Designing a minibinder against a preprotein translocase subunit

The target is a preprotein translocase subunit from Planctomycetia, possibly just one domain of it.

Target sequence: MCWHKANPDRWNQEQAIASQLLDNFEAEITSSETAIIRGSFDVCSENGHLYESVKLRIEYPAAFPLRNQPPSVYLESHRDRWKNSGDSHIEGDWRLCLFVPGESGIEFADASSLNDLFAVIQTFLFKQHIFQKRLAKSFLTGEGAKWLGEDRSHGEEGIREAIRAKGGVGRNESCPCGSGKKYKHCHLRKFQR

The starting binder has 63 residues and meets the target with two helices.

Starting sequence: NLRRLRELIRDFEFVMNYFQSLYRRIRSSSSSSSSKKRKYRRLFFSLLRINRRKLRRILREMR

Computed backbone of the complex, before any changes:
Amino acid sequence: MCWHKANPDRWNQEQAIASQLLDNFEAEITSSETAIIRGSFDVCSENGHLYESVKLRIEYPAAFPLRNQPPSVYLESHRDRWKNSGDSHIEGDWRLCLFVPGESGIEFADASSLNDLFAVIQTFLFKQHIFQKRLAKSFLTGEGAKWLGEDRSHGEEGIREAIRAKGGVGRNESCPCGSGKKYKHCHLRKFQR
Amino acid sequence: NLRRLRELIRDFEFVMNYFQSLYRRIRSSSSSSSSKKRKYRRLFFSLLRINRRKLRRILREMR
């Protein structure tokens, strides 16, 4: 039985909290029984001025609320302007790399955990806004763009460097990109091409 | 892992100062709705809790 049918009160609670955190809130259960939440999220300056309004899709895994499989968050806007690569922490399918594997810190024991998820999303989108501005500037200056708080690029070359510095990554270890996938199912495939 | 701890603390301080400023600005704004003020209060205090949890986990792993 799907989690949202087995616990409809939990699904209603998730929607109630998400509607307080998103503009233009929408929710649906797909024909494949996938629970989805959509809406817009503002990225603001520290003075409260709007930088960007970003559209998000939050997709709940079938086994929700398993602690190691949080909802997946996808970018549904800015696809024509933002780079979706390892350097930007956005996957090719526009999934946001919000967590270091095993380090989410969010248990999803109840719906209030959505507040924690959105705090992570807020931080990520702020850093993304800064990174995308640096990326546009680096095209004009020739300097590489860096993710805020990091000394070097995290793209495919940066991942290769991290692997070299670590002395390798096992096939079943979490991928260094932060996707939550095993290395063999993520960047190992990309590097073997 | 000491390098990861230093990076986390640096990132934590920058991000926390940024969102604390944003929360304070919205909290004191006469033009912001009560629902907007509540939203940013929730986000700021959730961020504090998450980062404290992350630090505790990392310290445990270093033992």
């Amino acid at each position: 039985m799907c989690w949202h049918k087995a616990n409809p009160d939990r699904w209603n609670q998730e929607q109630a909290i998400a509607s307080q955190l998103l503009d233009n809130f929408e929710a649906e259960i797909t024909s494949s029984e996938t629970a989805i939440i959509r809406g817009s999220f503002d990225v603001c300056s520290e003075n409260g001025h709007l930088y960007e309004s970003v559209k998000l899709r939050i997709e709940y895994p079938a086994a929700f609320p398993l602690r190691n499989q949080p909802p997946s968050v996808y970018l549904e806007s800015h696809r024509d302007r933002w780079k979706n690569s390892g350097d930007s922490h956005i996957e090719g399918d526009w999934r946001l790399c919000l967590f270091v594997p095993g380090e989410s810190g969010i248990e999803f024991a109840d719906a209030s955990s959505l507040n924690d998820l959105f705090a992570v999303i807020q931080t990520f989108l702020f850093k993304q806004h800064i990174f995308q501005k640096r990326l546009a500037k680096s095209f004009l200056t020739g300097e590489g763009a860096k993710w805020l708080g990091e000394d070097r690029s995290h793209g495919e070359e940066g991942i290769r460097e991290a692997i070299r510095a670590k002395g390798g990554v096992g096939r079943n270890e979490s991928c260094p990109c932060g996707s939550g996938k095993k290395y063999k199912h993520c960047h190992l495939r990309k590097f073997q091409r | 892992n000491l390098r990861r701890l230093r990076e986390l603390i640096r990132d934590f301080e920058f991000v926390m100062n940024y969102f604390q400023s944003l929360y304070r600005r919205i909290r004191s704004s006469s033009s912001s709705s009560s629902s907007k003020k509540r939203k940013y209060r929730r986000l700021f205090f959730s961020l504090l809790r998450i980062n404290r949890r992350k630090l505790r986990r990392i310290l445990r792993e270093m033992r």

The target's site combines helical residues (around L21, and from N115 to K127), strand residues from F41 to S45, and loops around E46 and L148. Every structure and outcome here comes from a model's predictions, not from experiment. Each step makes replacements in the parent, the best binder so far, which stays the same unless a new one is named.

1. In binder helix 2, R49 forms a salt bridge with target D116, and R57 grazes target E103 to G105. Does R49->A/R57->W sacrifice binding strength? Prediction: No, strength is roughly preserved. Alanine gives up the bridge, while tryptophan lies against target G102, E103 and S104. The new packing may offset the loss, or neither may matter much.

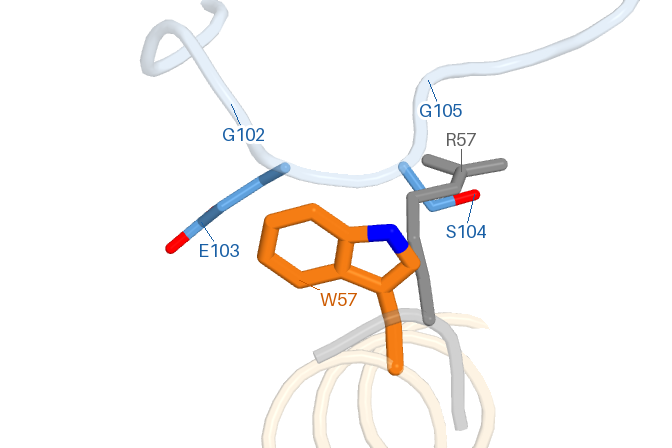
R57->W near target G102 to G105, with the old side chain gray, the new one orange and target residues blue. These views use one predicted model apiece and draw its polar contacts as dashes; the description keeps to bonds found in a majority of the models.

2. Binder R42, in helix 2, hydrogen-bonds to target Q20. Would R42->K make a stronger or a weaker candidate? Prediction: Much weaker, it seems. Lysine keeps the charge and the bond and adds packing on target N115, so the contacts do not explain the drop.

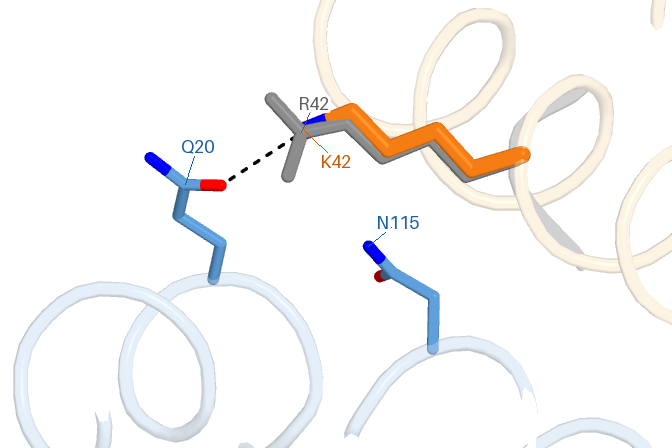
R42->K with target Q20 and N115.

3. In binder helix 2, K39 rests on target L21 and hydrogen-bonds to its backbone, while K54 skims target E103. What is the expected outcome of K39->N/K54->L? Prediction: Probably greatly diminished binding. No reliable pose emerges. Asparagine may be too short to reach L21, though either replacement could be responsible.

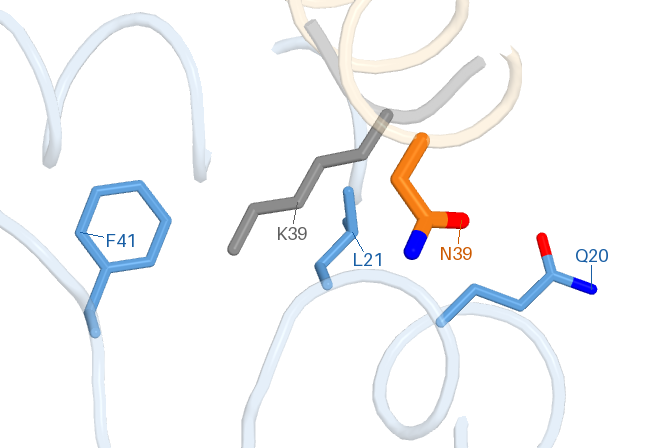
K39->N, overlaid on the parent's pose, with target Q20, L21 and F41.

4. Binder R25, in helix 1, lies against target N47 and hydrogen-bonds to it. Is the effect of R25->P on affinity enhancing, neutral or detrimental? Prediction: Severely detrimental. The binder can no longer be placed with confidence. Proline lacks a backbone amide hydrogen and probably distorts the helix beside this target loop.

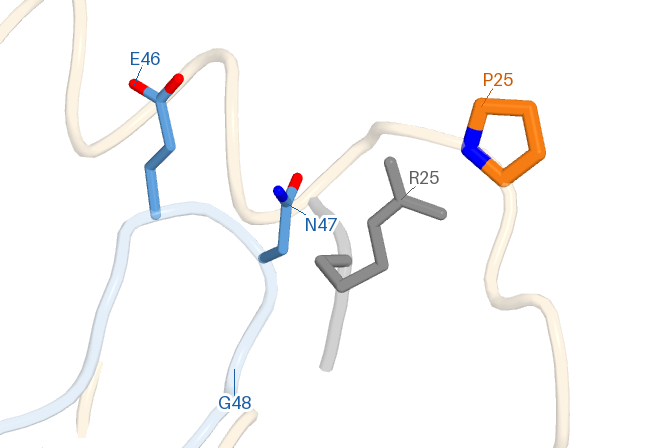
R25->P, overlaid on the parent's pose, with target E46, N47 and G48.

5. Binder L22, in helix 1, sits on target C44 and E46 and shares a backbone hydrogen bond with E46. Binder L47, in helix 2, brushes target A119 and T123. Is binding diminished in L22->I/L47->M? Prediction: Yes, diminished. Methionine settles on target A119 and V120, but isoleucine makes only faint contact and the backbone bond disappears. That loss is a plausible cause, though the pair cannot be separated.

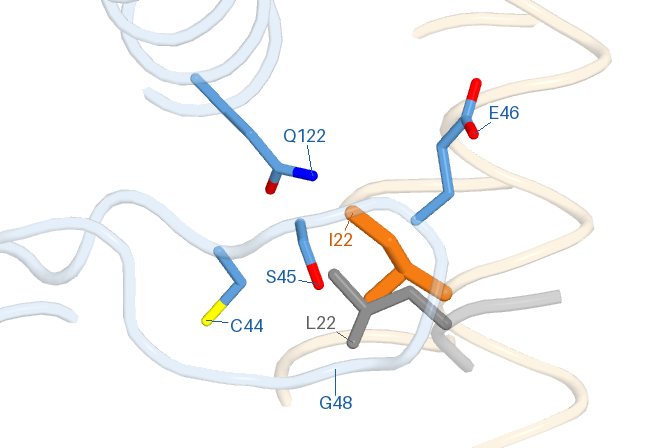
L22->I with target C44, S45, E46 and Q122.

6. Binder S21 only grazes target E46, beside L22 and its backbone bond. Does S21->G/L22->I give tighter, looser or the same binding? Prediction: Far looser. Isoleucine leans on target E46, again without the bond, and glycine still makes little contact. Glycine's flexibility may also weaken the helix.

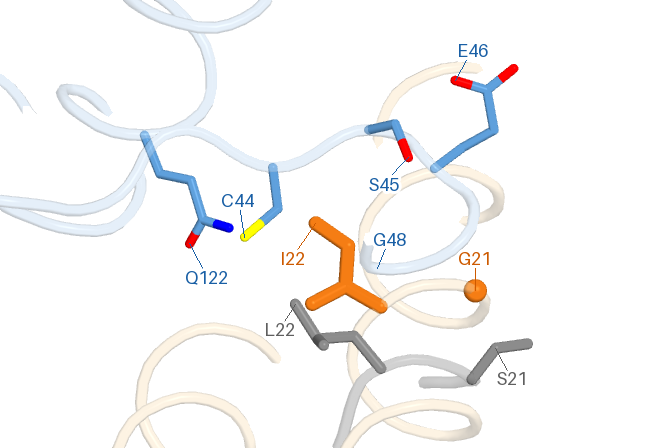
S21->G/L22->I with target C44, S45 and E46.

7. Binder Y40, in helix 2, lightly touches target D42, C44 and Q122. Does Y40->V sacrifice binding strength? Prediction: Yes, heavily. No dependable pose remains. Such light contacts hardly account for this; the ring may help hold the binder's own shape.

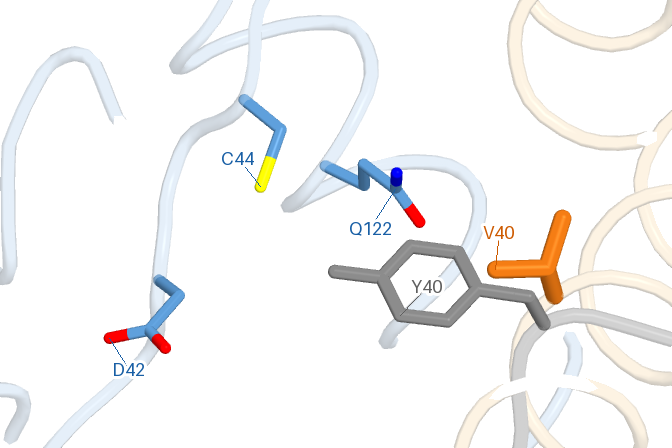
Y40->V with target D42, C44 and Q122.

8. Binder F19, in helix 1, packs against target Q122, T123 and F126. Would F19->Y be a stronger or a weaker candidate? Prediction: Far weaker, it seems. Tyrosine gains hydrogen bonds to the side chain and backbone of target T123 but loses F126. The added hydroxyl may crowd a spot better suited to a nonpolar group.

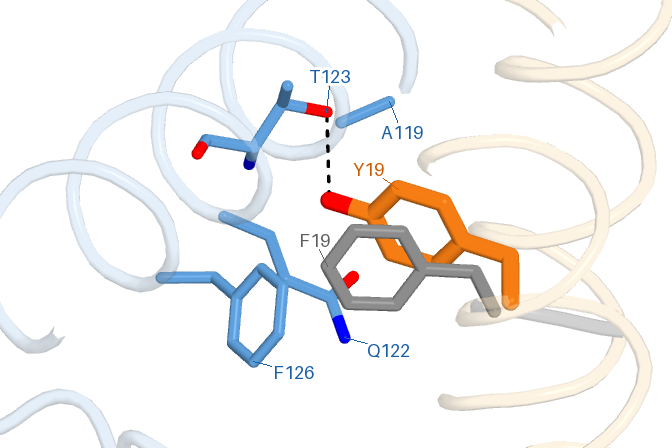
F19->Y with target A119, Q122, T123 and F126.

9. Binder L22 still contacts target C44 and E46. What is the expected outcome of L22->V alone? Prediction: Probably much diminished binding. Valine retains C44 but loses the packing and backbone bond with E46. Like isoleucine, it branches next to the backbone, which may keep the two chains from meeting closely.

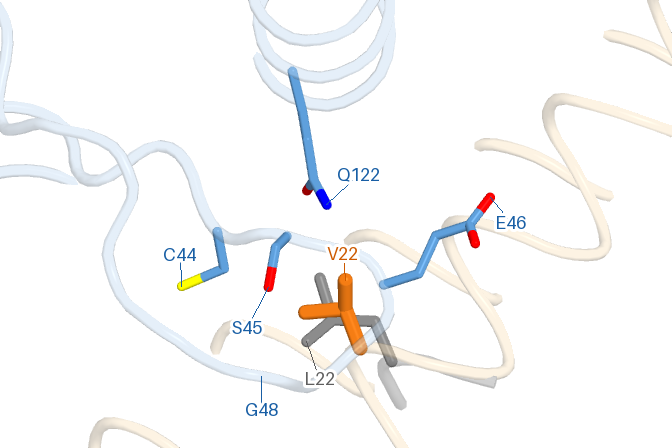
L22->V with target C44, S45 and E46.

10. Binder Y18, in helix 1, hydrogen-bonds to the backbone of target C44 and E46 and lies against target S45, E46 and F126. Is Y18->V enhancing, neutral or detrimental for affinity? Prediction: Strongly detrimental. The model finds no convincing pose. Valine has neither ring nor hydroxyl, so it probably cannot span the target's strand and helix.

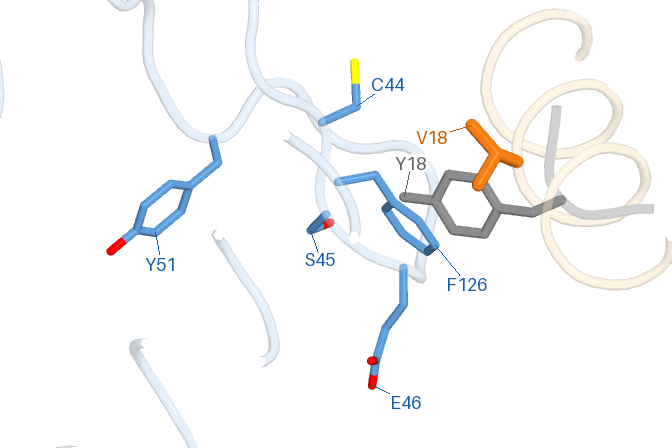
Y18->V with target C44, S45, E46 and F126.

11. Binder R25 hydrogen-bonds to target N47, and binder L47 skims target A119 and T123. Is binding diminished in R25->S/L47->Q? Prediction: No, it is enhanced, and this becomes the parent. Serine rests on N47 without the bond, and glutamine touches the target helix only lightly. Elsewhere, binder Y18 gains a hydrogen bond to target Q122, and binder F14 reaches target K127. The interface may have resettled, but neither replacement can be credited alone.

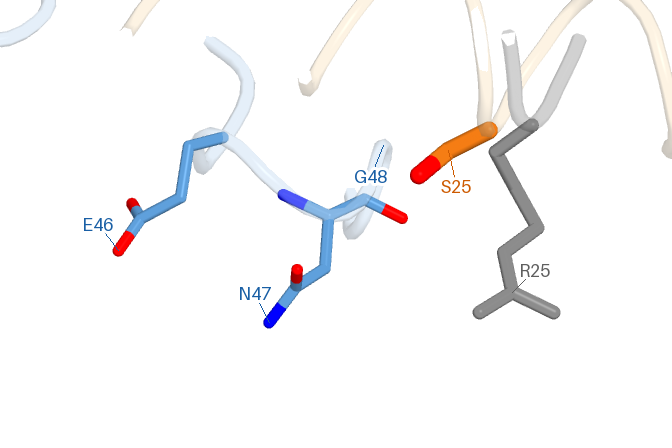
R25->S with target E46, N47 and G48.

12. In this parent, binder F19 sits on target A119, Q122 and T123. Does F19->L give tighter, looser or the same binding? Prediction: Tighter, so it is carried forward as the parent. Leucine packs only on Q122, while binder D11 trades its salt bridge with target K127 for a hydrogen bond to the backbone of target G149. A smaller nonpolar side chain may let helix 1 seat better, consistent with the bulkier tyrosine's poor showing.

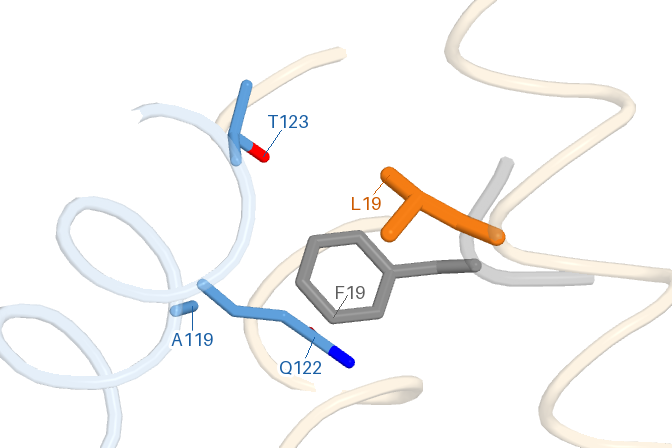
F19->L with target A119, Q122 and T123.

13. Binder S46, in helix 2, touches target D116 and hydrogen-bonds to it. Does S46->A sacrifice binding strength? Prediction: Yes, some strength is lost. Alanine fits against target N115 and D116 but has no hydroxyl to offer the carboxylate, the likely cost.

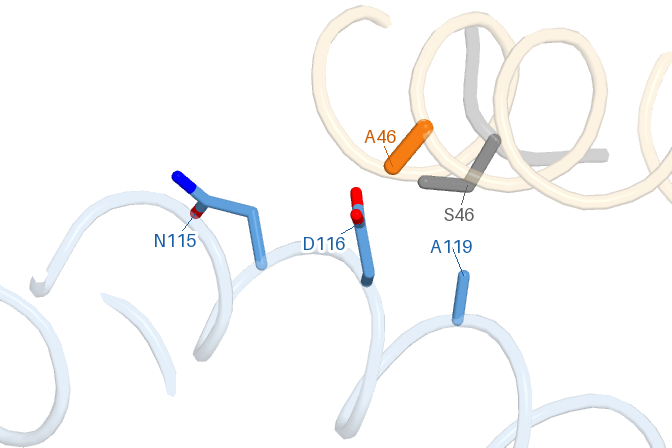
S46->A with target N115, D116 and A119.

14. In binder helix 1, E13 has no lasting target contact, and V15 brushes target T123, K127 and L148. Would E13->D/V15->S be a stronger or a weaker candidate? Prediction: Much weaker, it seems. The pose becomes uncertain. Aspartate forms helices less readily than glutamate, and serine removes nonpolar surface; either could contribute.

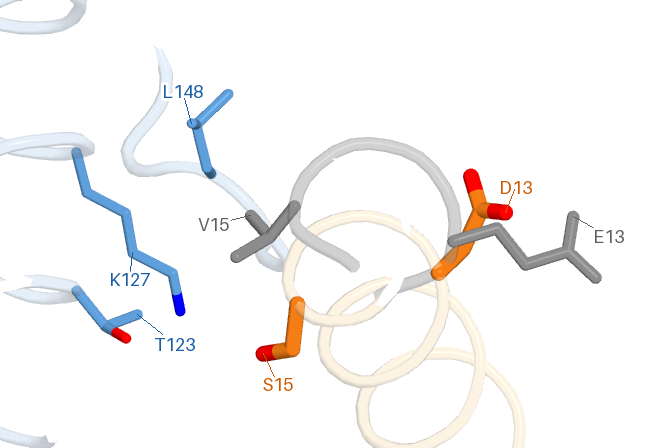
V15->S and E13->D with target T123, K127 and L148.

15. Binder F45, in helix 2, has no stable contact with the target. What is the expected outcome of F45->Y? Prediction: Probably unchanged binding. Tyrosine also stays clear of the target, so its hydroxyl presumably matters little.

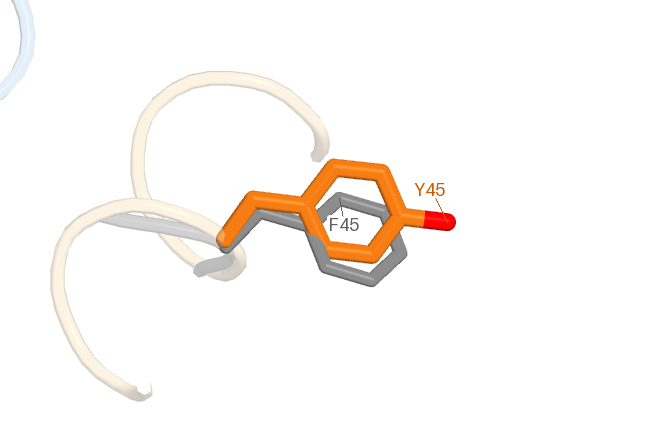
F45->Y, with no target residue near enough to show.

16. Binder E13 lies away from the interface. Is E13->D alone enhancing, neutral or detrimental for affinity? Prediction: Detrimental. Aspartate makes no steady contact either, yet binder D11 loses its bond to target G149 and returns to target K127, perhaps through a change in the helix. The steeper fall in step 14 suggests that V15->S adds harm of its own.

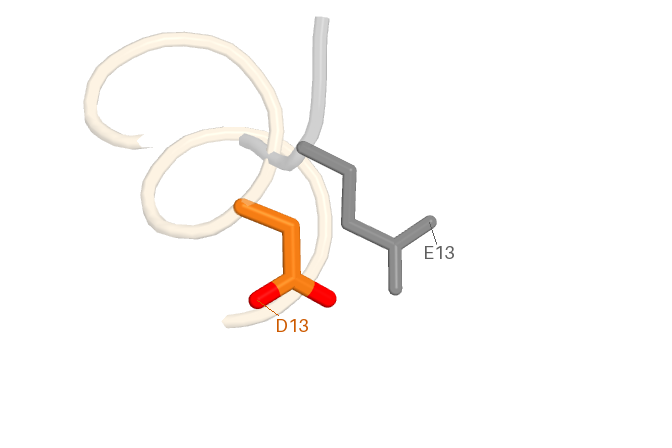
E13->D, with no target residue close by to draw.

17. Binder R42 hydrogen-bonds to target Q20, while binder E13 remains out of contact. Is binding diminished in E13->D/R42->T? Prediction: Yes, diminished. Threonine gives up Q20 and rests on target N115, and binder D11 again leaves target G149. E13->D could account for the decline by itself.

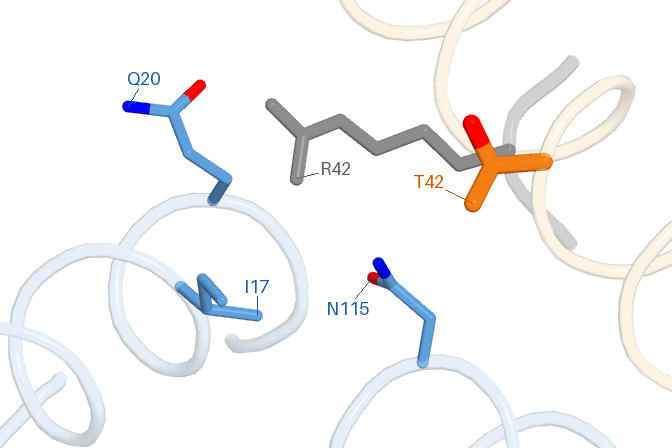
R42->T with target I17, Q20 and N115.

18. The parent retains the bond between binder R42 and target Q20. Does R42->T alone give tighter, looser or the same binding? Prediction: About the same. Threonine again swaps that bond for packing on target N115. The bond appears dispensable in this parent, which points to E13->D in step 17 and leaves the lysine result unexplained.

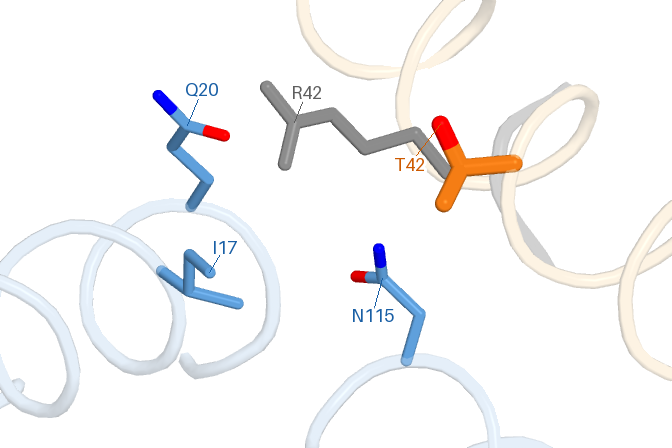
R42->T on its own, with target I17, Q20 and N115.

The best design comes from step 12. It carries F19->L/R25->S/L47->Q and is predicted to bind better than the start, with a confidently modelled interface.

Final sequence: NLRRLRELIRDFEFVMNYLQSLYRSIRSSSSSSSSKKRKYRRLFFSQLRINRRKLRRILREMR

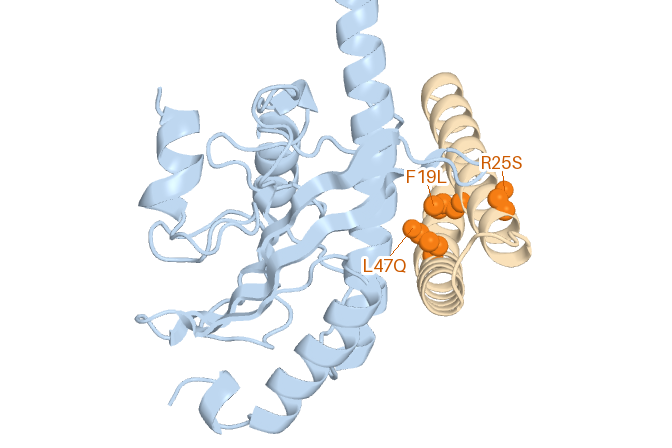
The final complex, with the target pale blue, the binder pale orange and the side chains that differ from the start as orange spheres.

What does this target want from a binder? In helix 1, the predictions favor tyrosine at 18, linking target F126 to the C44 backbone; a compact nonpolar leucine at 19 against target Q122; and leucine at 22, with its backbone bonded to target E46. In helix 2, they favor serine's hydroxyl at 46 for target D116. Serine at 25 and glutamine at 47 are favored as a pair: in the final model, the first hydrogen-bonds to the backbone of target E46, and the second to target A119, Q122 and T123.

Binder D11, F14 and L43 also carry modelled contacts, but are never varied. Binder E13, V15, K39 and Y40 look worth keeping, while position 45 tolerates tyrosine and 42 tolerates threonine. The predictions disfavor valine at 18 or 40, valine or isoleucine at 22, tyrosine at 19, proline at 25, lysine at 42 and aspartate at 13.